Fitting a nanobody to a bacterial glutaredoxin

How does a binder grip a surface where greasy side chains sit beside polar groups, exposed backbone and a positive charge? This site on a bacterial glutaredoxin poses that problem: covering nonpolar atoms is generally favorable, but taking water away from polar ones has a cost. The structures and outcomes here are all computed predictions, and none has been checked by experiment.

Target sequence: MKLVTIYTGPLCNYCDAAKRLLARNNVEYKEINIATVEGAMEEMIKKANGKRTIPQIFFDDQHIGGYDETRALEKENKLLELLK

Starting nanobody: EVQLVESGGGVVQPGGSLRLSCAASGFTISSYQMYWYRQAAGIERELIASIPYDGDTGYVDSVKGRFTISRDNSENTMYLQMNSLRAEDTGLYYCAKLKDESPGYMWPLEEDIDVWGQGTLVTVSS

The two are predicted to dock like this:
Amino acid sequence: MKLVTIYTGPLCNYCDAAKRLLARNNVEYKEINIATVEGAMEEMIKKANGKRTIPQIFFDDQHIGGYDETRALEKENKLLELLK
Amino acid sequence: EVQLVESGGGVVQPGGSLRLSCAASGFTISSYQMYWYRQAAGIERELIASIPYDGDTGYVDSVKGRFTISRDNSENTMYLQMNSLRAEDTGLYYCAKLKDESPGYMWPLEEDIDVWGQGTLVTVSS
């Protein structure tokens, strides 16, 4: 199983939705809050090819995107397949 | 010239309500993510509410359920409806405009804000 990392931050409804999506699929994840973890925002931007929006979700080093991209994988029954 | 002007502050008793306004000029308010901040004496300004272009509003826990951010695009004005006010809500309230248009939610750094209002004072005391 690949390591799932989600970058989150304050006042972010879609961050909560993404965490709920991962949890209902029994996917463990590491949450990195860009407001509380020093350097995390800069790290996220670099890994996400310049994207500033949250959430940002990674399977190991693969950039999945935000909530919409992850939701699309769930709808297509490809989420767990990509984690293997 | 891009400007934000806050109004609607005042003195209220605990449990009271106020509606703050943030009148925008020089830009279309609905094209940008907008924020409300507050600053209590001796504390740094804190972000309390956000409204992105798609209207999916966000709040810090301390105001969630009591405050409502909204905007009226025809008036080019953002609002903060504050209900069930508490003494800890006392402070100077600012509206802020994100520098660039954004396709989604951004948690802003100070450098991401290009325009601040001058603030409107809210005092909650018995």
């Amino acid at each position: 199983m690949k390591l799932v990392t989600i970058y989150t931050g304050p006042l972010c409804n879609y961050c909560d939705a993404a965490k709920r999506l991962l949890a209902r699929n029994n996917v463990e994840y590491k949450e990195i809050n860009i407001a509380t973890v020093e350097g995390a925002m800069e790290e996220m931007i670099k890994k996400a090819n310049g994207k500033r929006t949250i959430p940002q979700i990674f399977f190991d080093d693969q950039h999945i995107g935000g909530y919409d991209e992850t939701r699309a994988l769930e709808k297509e029954n490809k989420l767990l397949e990509l984690l293997k | 010239e891009v400007q934000l002007v806050e109004s609607g502050g005042g003195v209220v008793q605990p449990g009271g309500s106020l509606r703050l306004s943030c009148a925008a000029s020089g830009f279309t308010i609905s094209s940008y993510q907008m924020y409300w901040y507050r600053q209590a004496a001796g504390i740094e300004r804190e972000l309390i509410a956000s409204i992105p272009y798609d209207g999916d509003t966000g709040y810090v826990d301390s105001v969630k359920g009591r405050f409502t951010i909204s905007r009226d695009n025809s008036e080019n004005t953002m609002y903060l409806q504050m209900n069930s006010l508490r003494a800890e809500d006392t402070g100077l309230y600012y509206c802020a405009k994100l520098k660039d248009e954004s396709p989604g939610y951004m948690w802003p750094l100070e450098e991401d804000i290009d325009v601040w209002g001058q603030g409107t004072l809210v005092t909650v005391s018995s």

Residues are numbered sequentially along each chain, without an antibody scheme. At the start, the binder's CDR3 loop lies against target residues including Pro10, Met41, Arg52 and Ile54. CDR2 meets the target's Asn13 and Tyr14, and the framework rests on its Leu11. Each design edits the running best, initially this starting nanobody, and is compared with it.

1. Binder Leu109, in CDR3, rests against Met41 on a target helix. Would L109F make the binder better? Probably not; it looks far worse. The complex cannot be modelled reliably, so there are no new contacts to inspect. One possibility is that the rigid aromatic ring does not fit where leucine does.

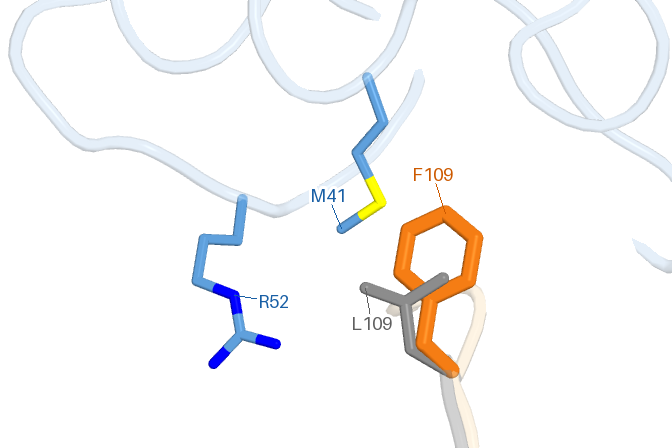
The L109F edit near target Met41 and Arg52, with the old side chain in gray, the new one in orange and target residues in blue. In every panel, a dashed line is a polar contact in that particular model; the description keeps to bonds found in a majority of the models.

2. Binder Trp107, also in CDR3, spans the target's Pro10, Ile34, Ala35 and Met41. Is the W107Y variant expected to keep, gain or lose binding? It is likely to keep it. Tyrosine reaches the same patch except for Met41, while binder Tyr105 loses its packing against target Pro10. A smaller ring seems to cover enough nonpolar surface, but with no advantage the edit is not kept.

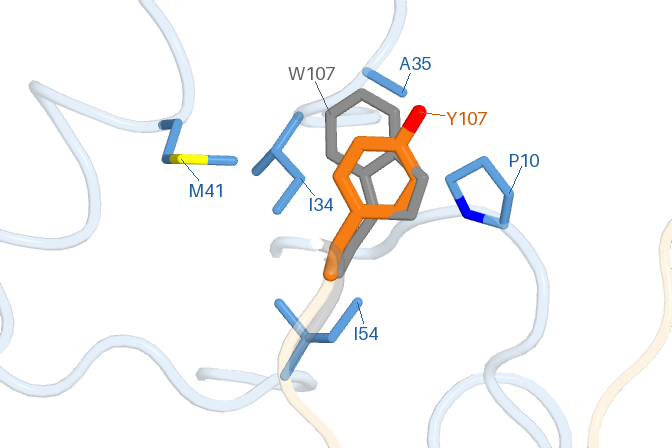
The W107Y edit with target Pro10, Ile34, Ala35, Met41 and Ile54.

3. Suppose W107L replaces that same tryptophan with a nonaromatic side chain. Would the binder become poorer? No, it is predicted to be about as good as before. Leucine touches all of tryptophan's partners and adds a backbone hydrogen bond to target Arg52, though binder Tyr105 again loses its packing on Pro10. This patch appears to need hydrophobic cover more than a particular ring. Trp107 stays.

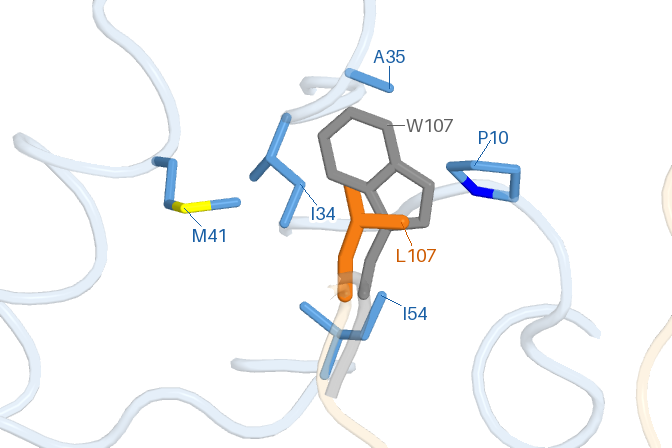
The W107L edit with target Pro10, Ile34, Ala35, Met41 and Ile54.

4. In CDR2, binder Asp56 hydrogen-bonds to target Asn13 and leans on Tyr14. After D56V, how well does the nanobody bind? Better than before, by prediction, and this becomes the running best. Valine lies against both target residues, and binder Trp107 gains a backbone hydrogen bond to target Arg52. Meanwhile, binder Thr57 loses its backbone bond to Asn13, and binder Val60 leaves target Leu11. A nonpolar group may suit the Tyr14 ring better than a carboxylate, which is costly to pull out of water.

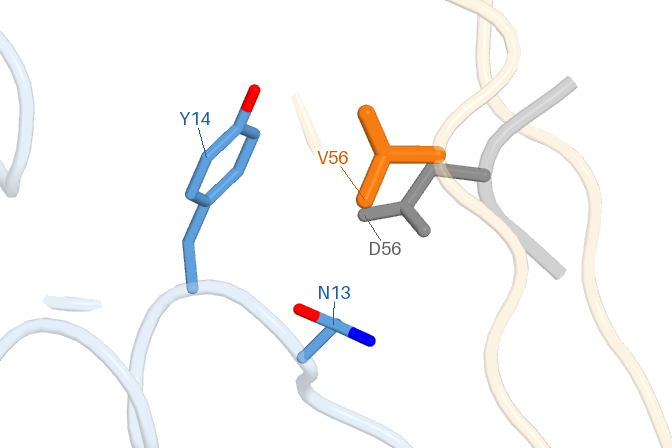
The D56V edit beside target Asn13 and Tyr14.

5. Binder Asp100 sits in CDR3 with no lasting hold on the target. Would D100E improve the binder? Probably not; it looks unchanged. Glutamate finds no steady partner either, and the backbone bond from binder Trp107 to target Arg52 disappears, which suggests that this bond is not decisive. Asp100 is retained.

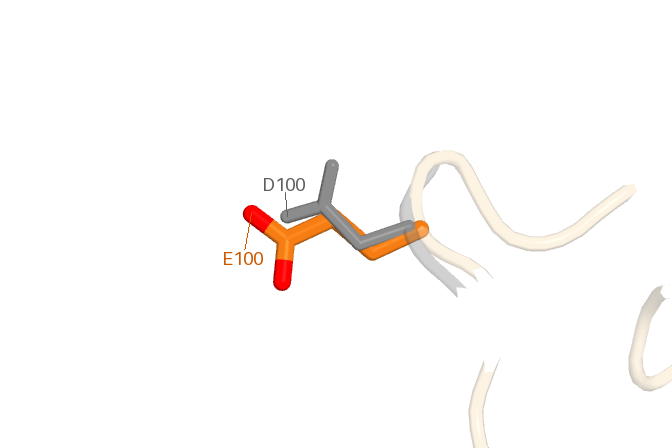
The D100E edit, with no target residue close enough to draw.

6. Binder Gln33, in CDR1, also makes no consistent target contact. Should we expect Q33E to keep, gain or lose binding? It is predicted to lose a great deal, and no dependable bound arrangement emerges. Direct contacts do not explain this. Since the shape hardly changes, the new negative charge may be disturbing the binder's own loops.

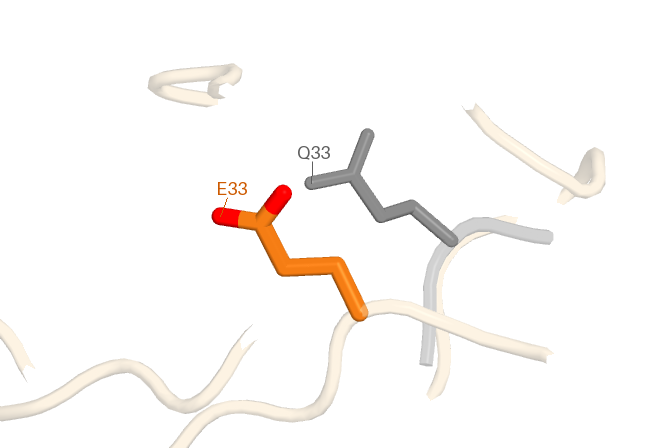
The Q33E edit, with no target residue within drawing range.

7. Binder Thr57, in CDR2, now only grazes target Asn13. Suppose T57N were present: would this be a poorer binder? Yes, a far poorer one in the prediction. Yet Asn57 makes a backbone hydrogen bond to Asn13, and binder Val60 returns to target Leu11. These gains cannot account for the result. Perhaps threonine's branched side chain supports the local backbone in a way that asparagine cannot.

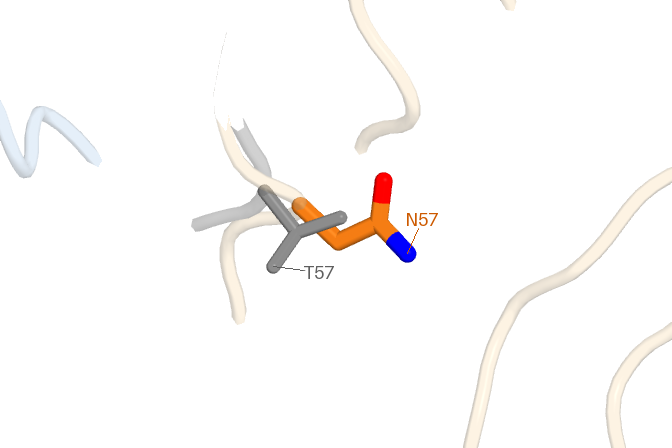
The T57N edit, with no target residue near enough to appear.

8. Binder Glu111 is a CDR3 residue without a steady partner on the target. How well does the nanobody bind after E111S? It is expected to do about as well as before. Serine makes no stable contact either, so the charge and length of this side chain seem to matter little. The running best is unchanged.

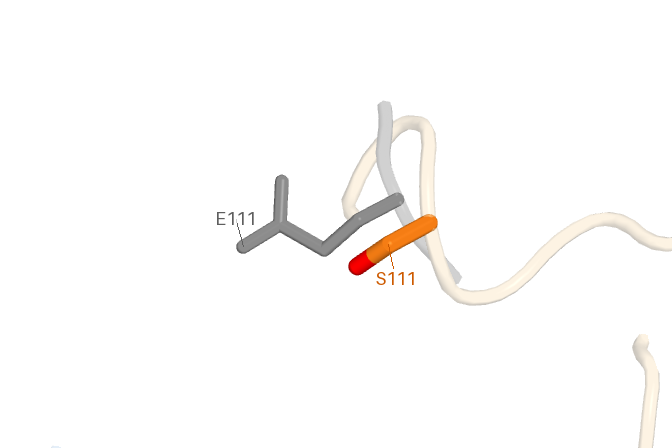
The E111S edit, with no target residue close enough to show.

9. Binder Ser102, in CDR3, just brushes Thr53 in a target loop. Would S102V make the binder better? Probably, yes, and the edit joins D56V in the running best. Valine settles against Thr53, and binder Thr57 recovers its backbone hydrogen bond to target Asn13. Threonine carries a methyl group as well as a hydroxyl, so a compact nonpolar neighbor is a plausible match.

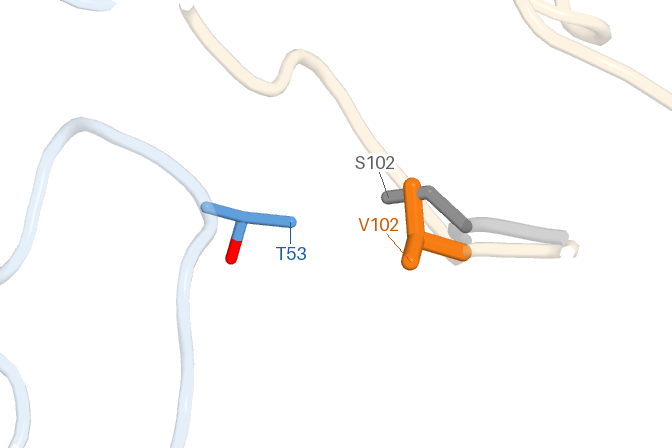
The S102V edit beside target Thr53.

10. Binder Leu109 still lies against target Met41. Is the L109D variant expected to keep, gain or lose binding? It is likely to lose heavily. The binder cannot be placed with confidence, but a carboxylate is presumably a poor partner for methionine's greasy side chain. With phenylalanine also faring badly, the position seems sensitive to both shape and polarity.

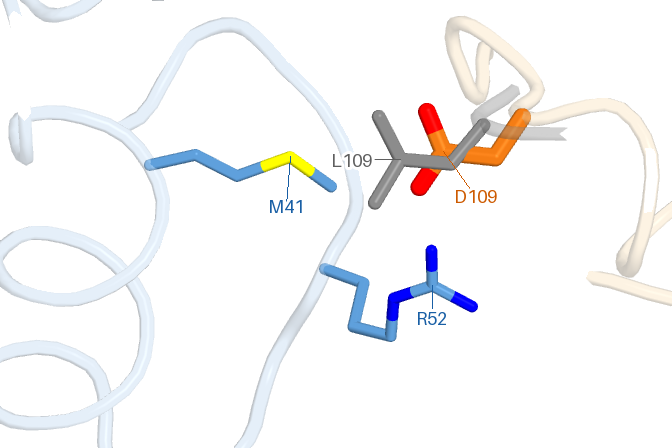
The L109D edit near target Met41 and Arg52.

11. Binder Asp112, in CDR3, forms a salt bridge with target Arg52. Suppose D112E lengthens it by a carbon. Would the binder become poorer? Yes, it is predicted to be poorer. Glutamate still makes the salt bridge, so the pairing alone does not explain the drop. The shorter aspartate may hold it with less strain or less loss of flexibility.

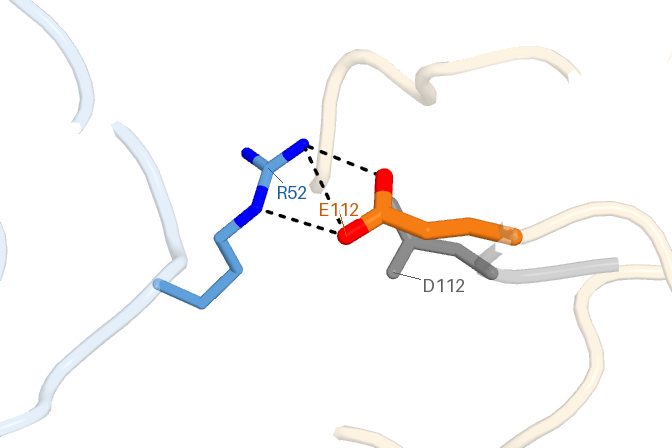
The D112E edit beside target Arg52.

12. Binder Tyr59, in CDR2, makes only glancing contact with target Leu11. After Y59D, how well does the nanobody bind? Less well than before, according to the prediction. Aspartate has no steady contact with the target. The ring may provide loose cover for Leu11 or support nearby binder residues, and a small charged group would do either job poorly.

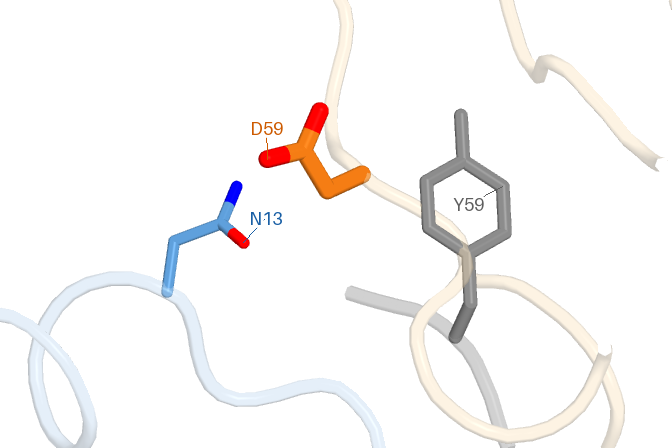
The Y59D edit near target Asn13, with the old binder laid onto the new pose.

13. Binder Tyr53, in CDR2, has no persistent contact with the target. Would Y53R make a better binder? Probably, yes, and it is carried forward with D56V and S102V. Arginine has no persistent contact either, so the contacts leave the gain unexplained. Longer-range electrostatics or a shift in the loop's preferred shape could contribute.

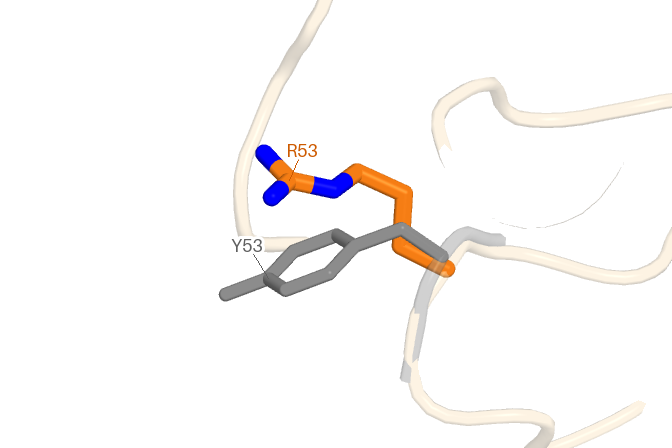
The Y53R edit, with no target residue near enough to draw.

14. Binder Gly104, in CDR3, lightly touches target Thr53. Should the G104L variant keep, gain or lose binding? It is predicted to lose badly, and the modelling yields no trustworthy complex. Glycine fits tight spaces and allows backbone angles that other residues resist. Either property could matter next to binder Tyr105, which bonds to the target's backbone.

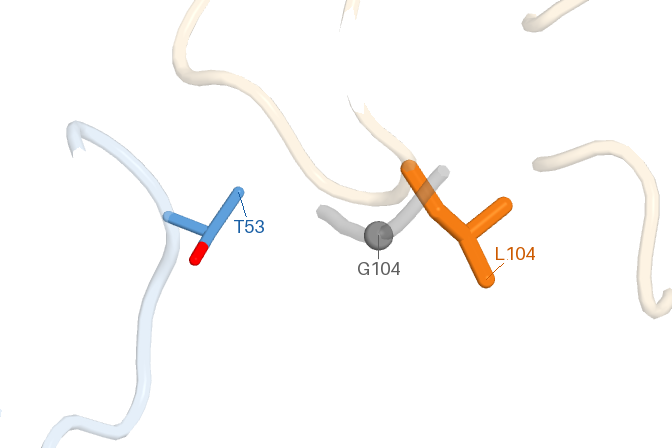
The G104L edit beside target Thr53.

15. In the current running best, binder Thr57 is again only skimming target Asn13. Suppose T57N is made here, alongside Val102 and Arg53. Would the binder be poorer? Yes, it is expected to be far poorer. Asn57 once more forms the backbone hydrogen bond to Asn13. The same outcome in both backgrounds suggests a cost in the substitution itself, one that the contacts do not reveal.

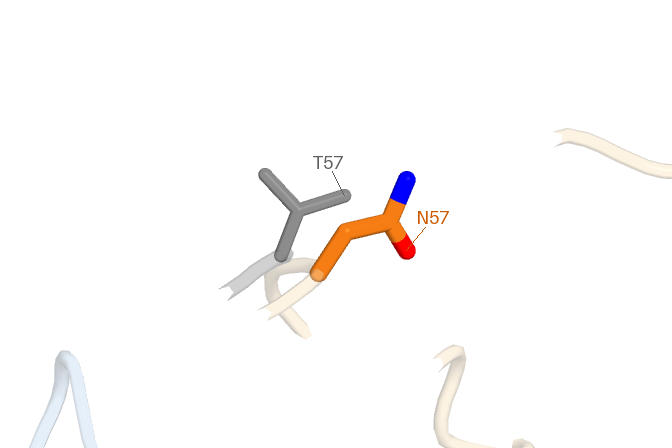
The T57N edit, with no target residue within drawing range.

16. G104Q puts a polar side chain on the binder glycine that grazes target Thr53. How well does the nanobody bind afterward? Far less well, by prediction, with no reliable bound structure. Since polar glutamine and greasy leucine fare alike, the likely problem is crowding or lost backbone freedom.

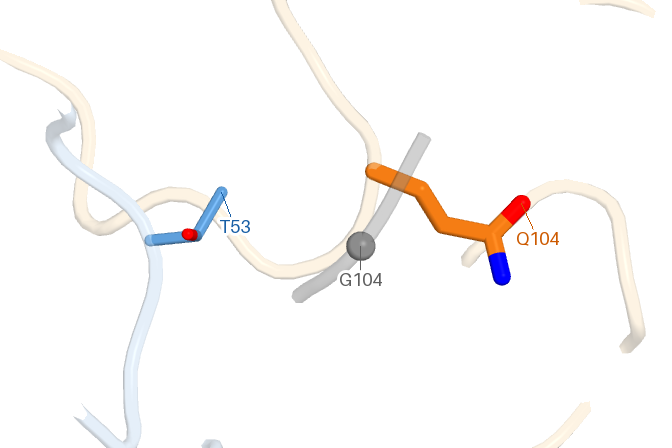
The G104Q edit beside target Thr53.

17. Binder Val102 has only light contact with target Thr53 in the running best. Would V102L make the binder better? Probably not; it looks far worse, and no convincing placement on the target emerges. Valine ranks above serine and leucine falls well below valine, so greasiness alone seems insufficient. The position may need valine's compact shape, branched close to the backbone.

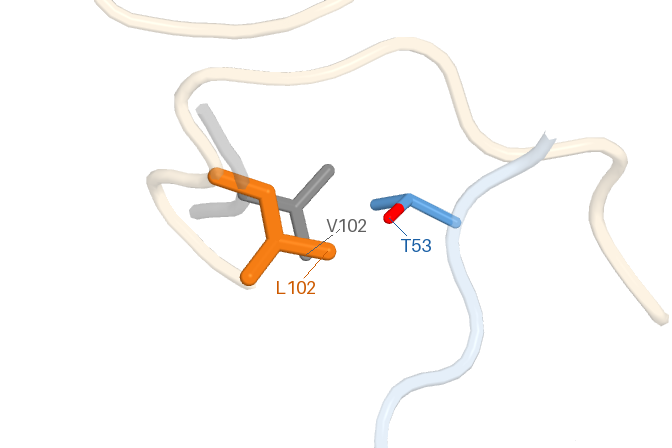
The V102L edit beside target Thr53.

The best design overall carries Y53R/D56V/S102V. It ranks far above the start, and its interface is predicted with confidence.

Final sequence: EVQLVESGGGVVQPGGSLRLSCAASGFTISSYQMYWYRQAAGIERELIASIPRDGVTGYVDSVKGRFTISRDNSENTMYLQMNSLRAEDTGLYYCAKLKDEVPGYMWPLEEDIDVWGQGTLVTVSS

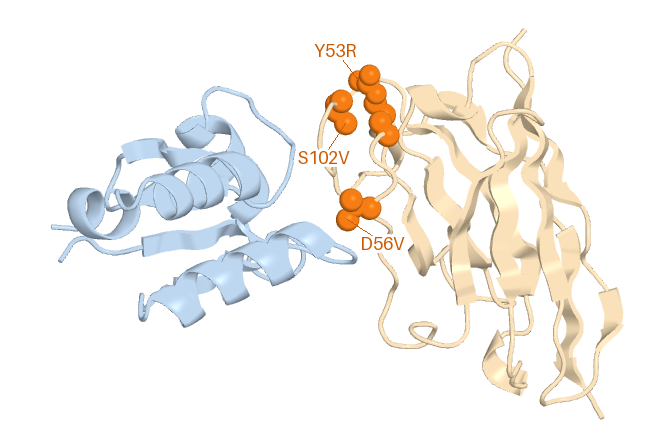
The whole final complex, with the target in pale blue, the binder in pale orange and the side chains that differ from the start as orange spheres.

What does this target want from a binder? The predictions favor an interface carried mainly by CDR3. Binder Tyr105 lies against target Pro10, Leu11, Cys12 and Ile54 and hydrogen-bonds to the backbones of Pro10 and Ile54, although no design tests its replacement. Binder position 107 covers the nonpolar patch around target Ile34 and Ala35, where tryptophan, tyrosine and leucine serve about equally. Other binder positions are choosier, preferring leucine at 109 against target Met41, and valine at 102 and glycine at 104 near target Thr53. The target's Arg52 is met by binder Met106 and by a salt bridge from position 112, where aspartate is favored over glutamate.

Outside CDR3, the predictions favor a small nonpolar valine at binder position 56, against target Asn13 and Tyr14. In the final model, binder Asp54 also hydrogen-bonds to Tyr14, and framework Leu47 covers target Leu11. The binder's Gln33, Arg53, Thr57 and Tyr59 are each preferred to the alternative tried, despite having little or no direct contact.

The changes to avoid in the binder, on these predictions, are extra bulk at 102, 104 or 109, a negative charge at 33, 59 or 109, and asparagine at 57, even though it comes with an added hydrogen bond.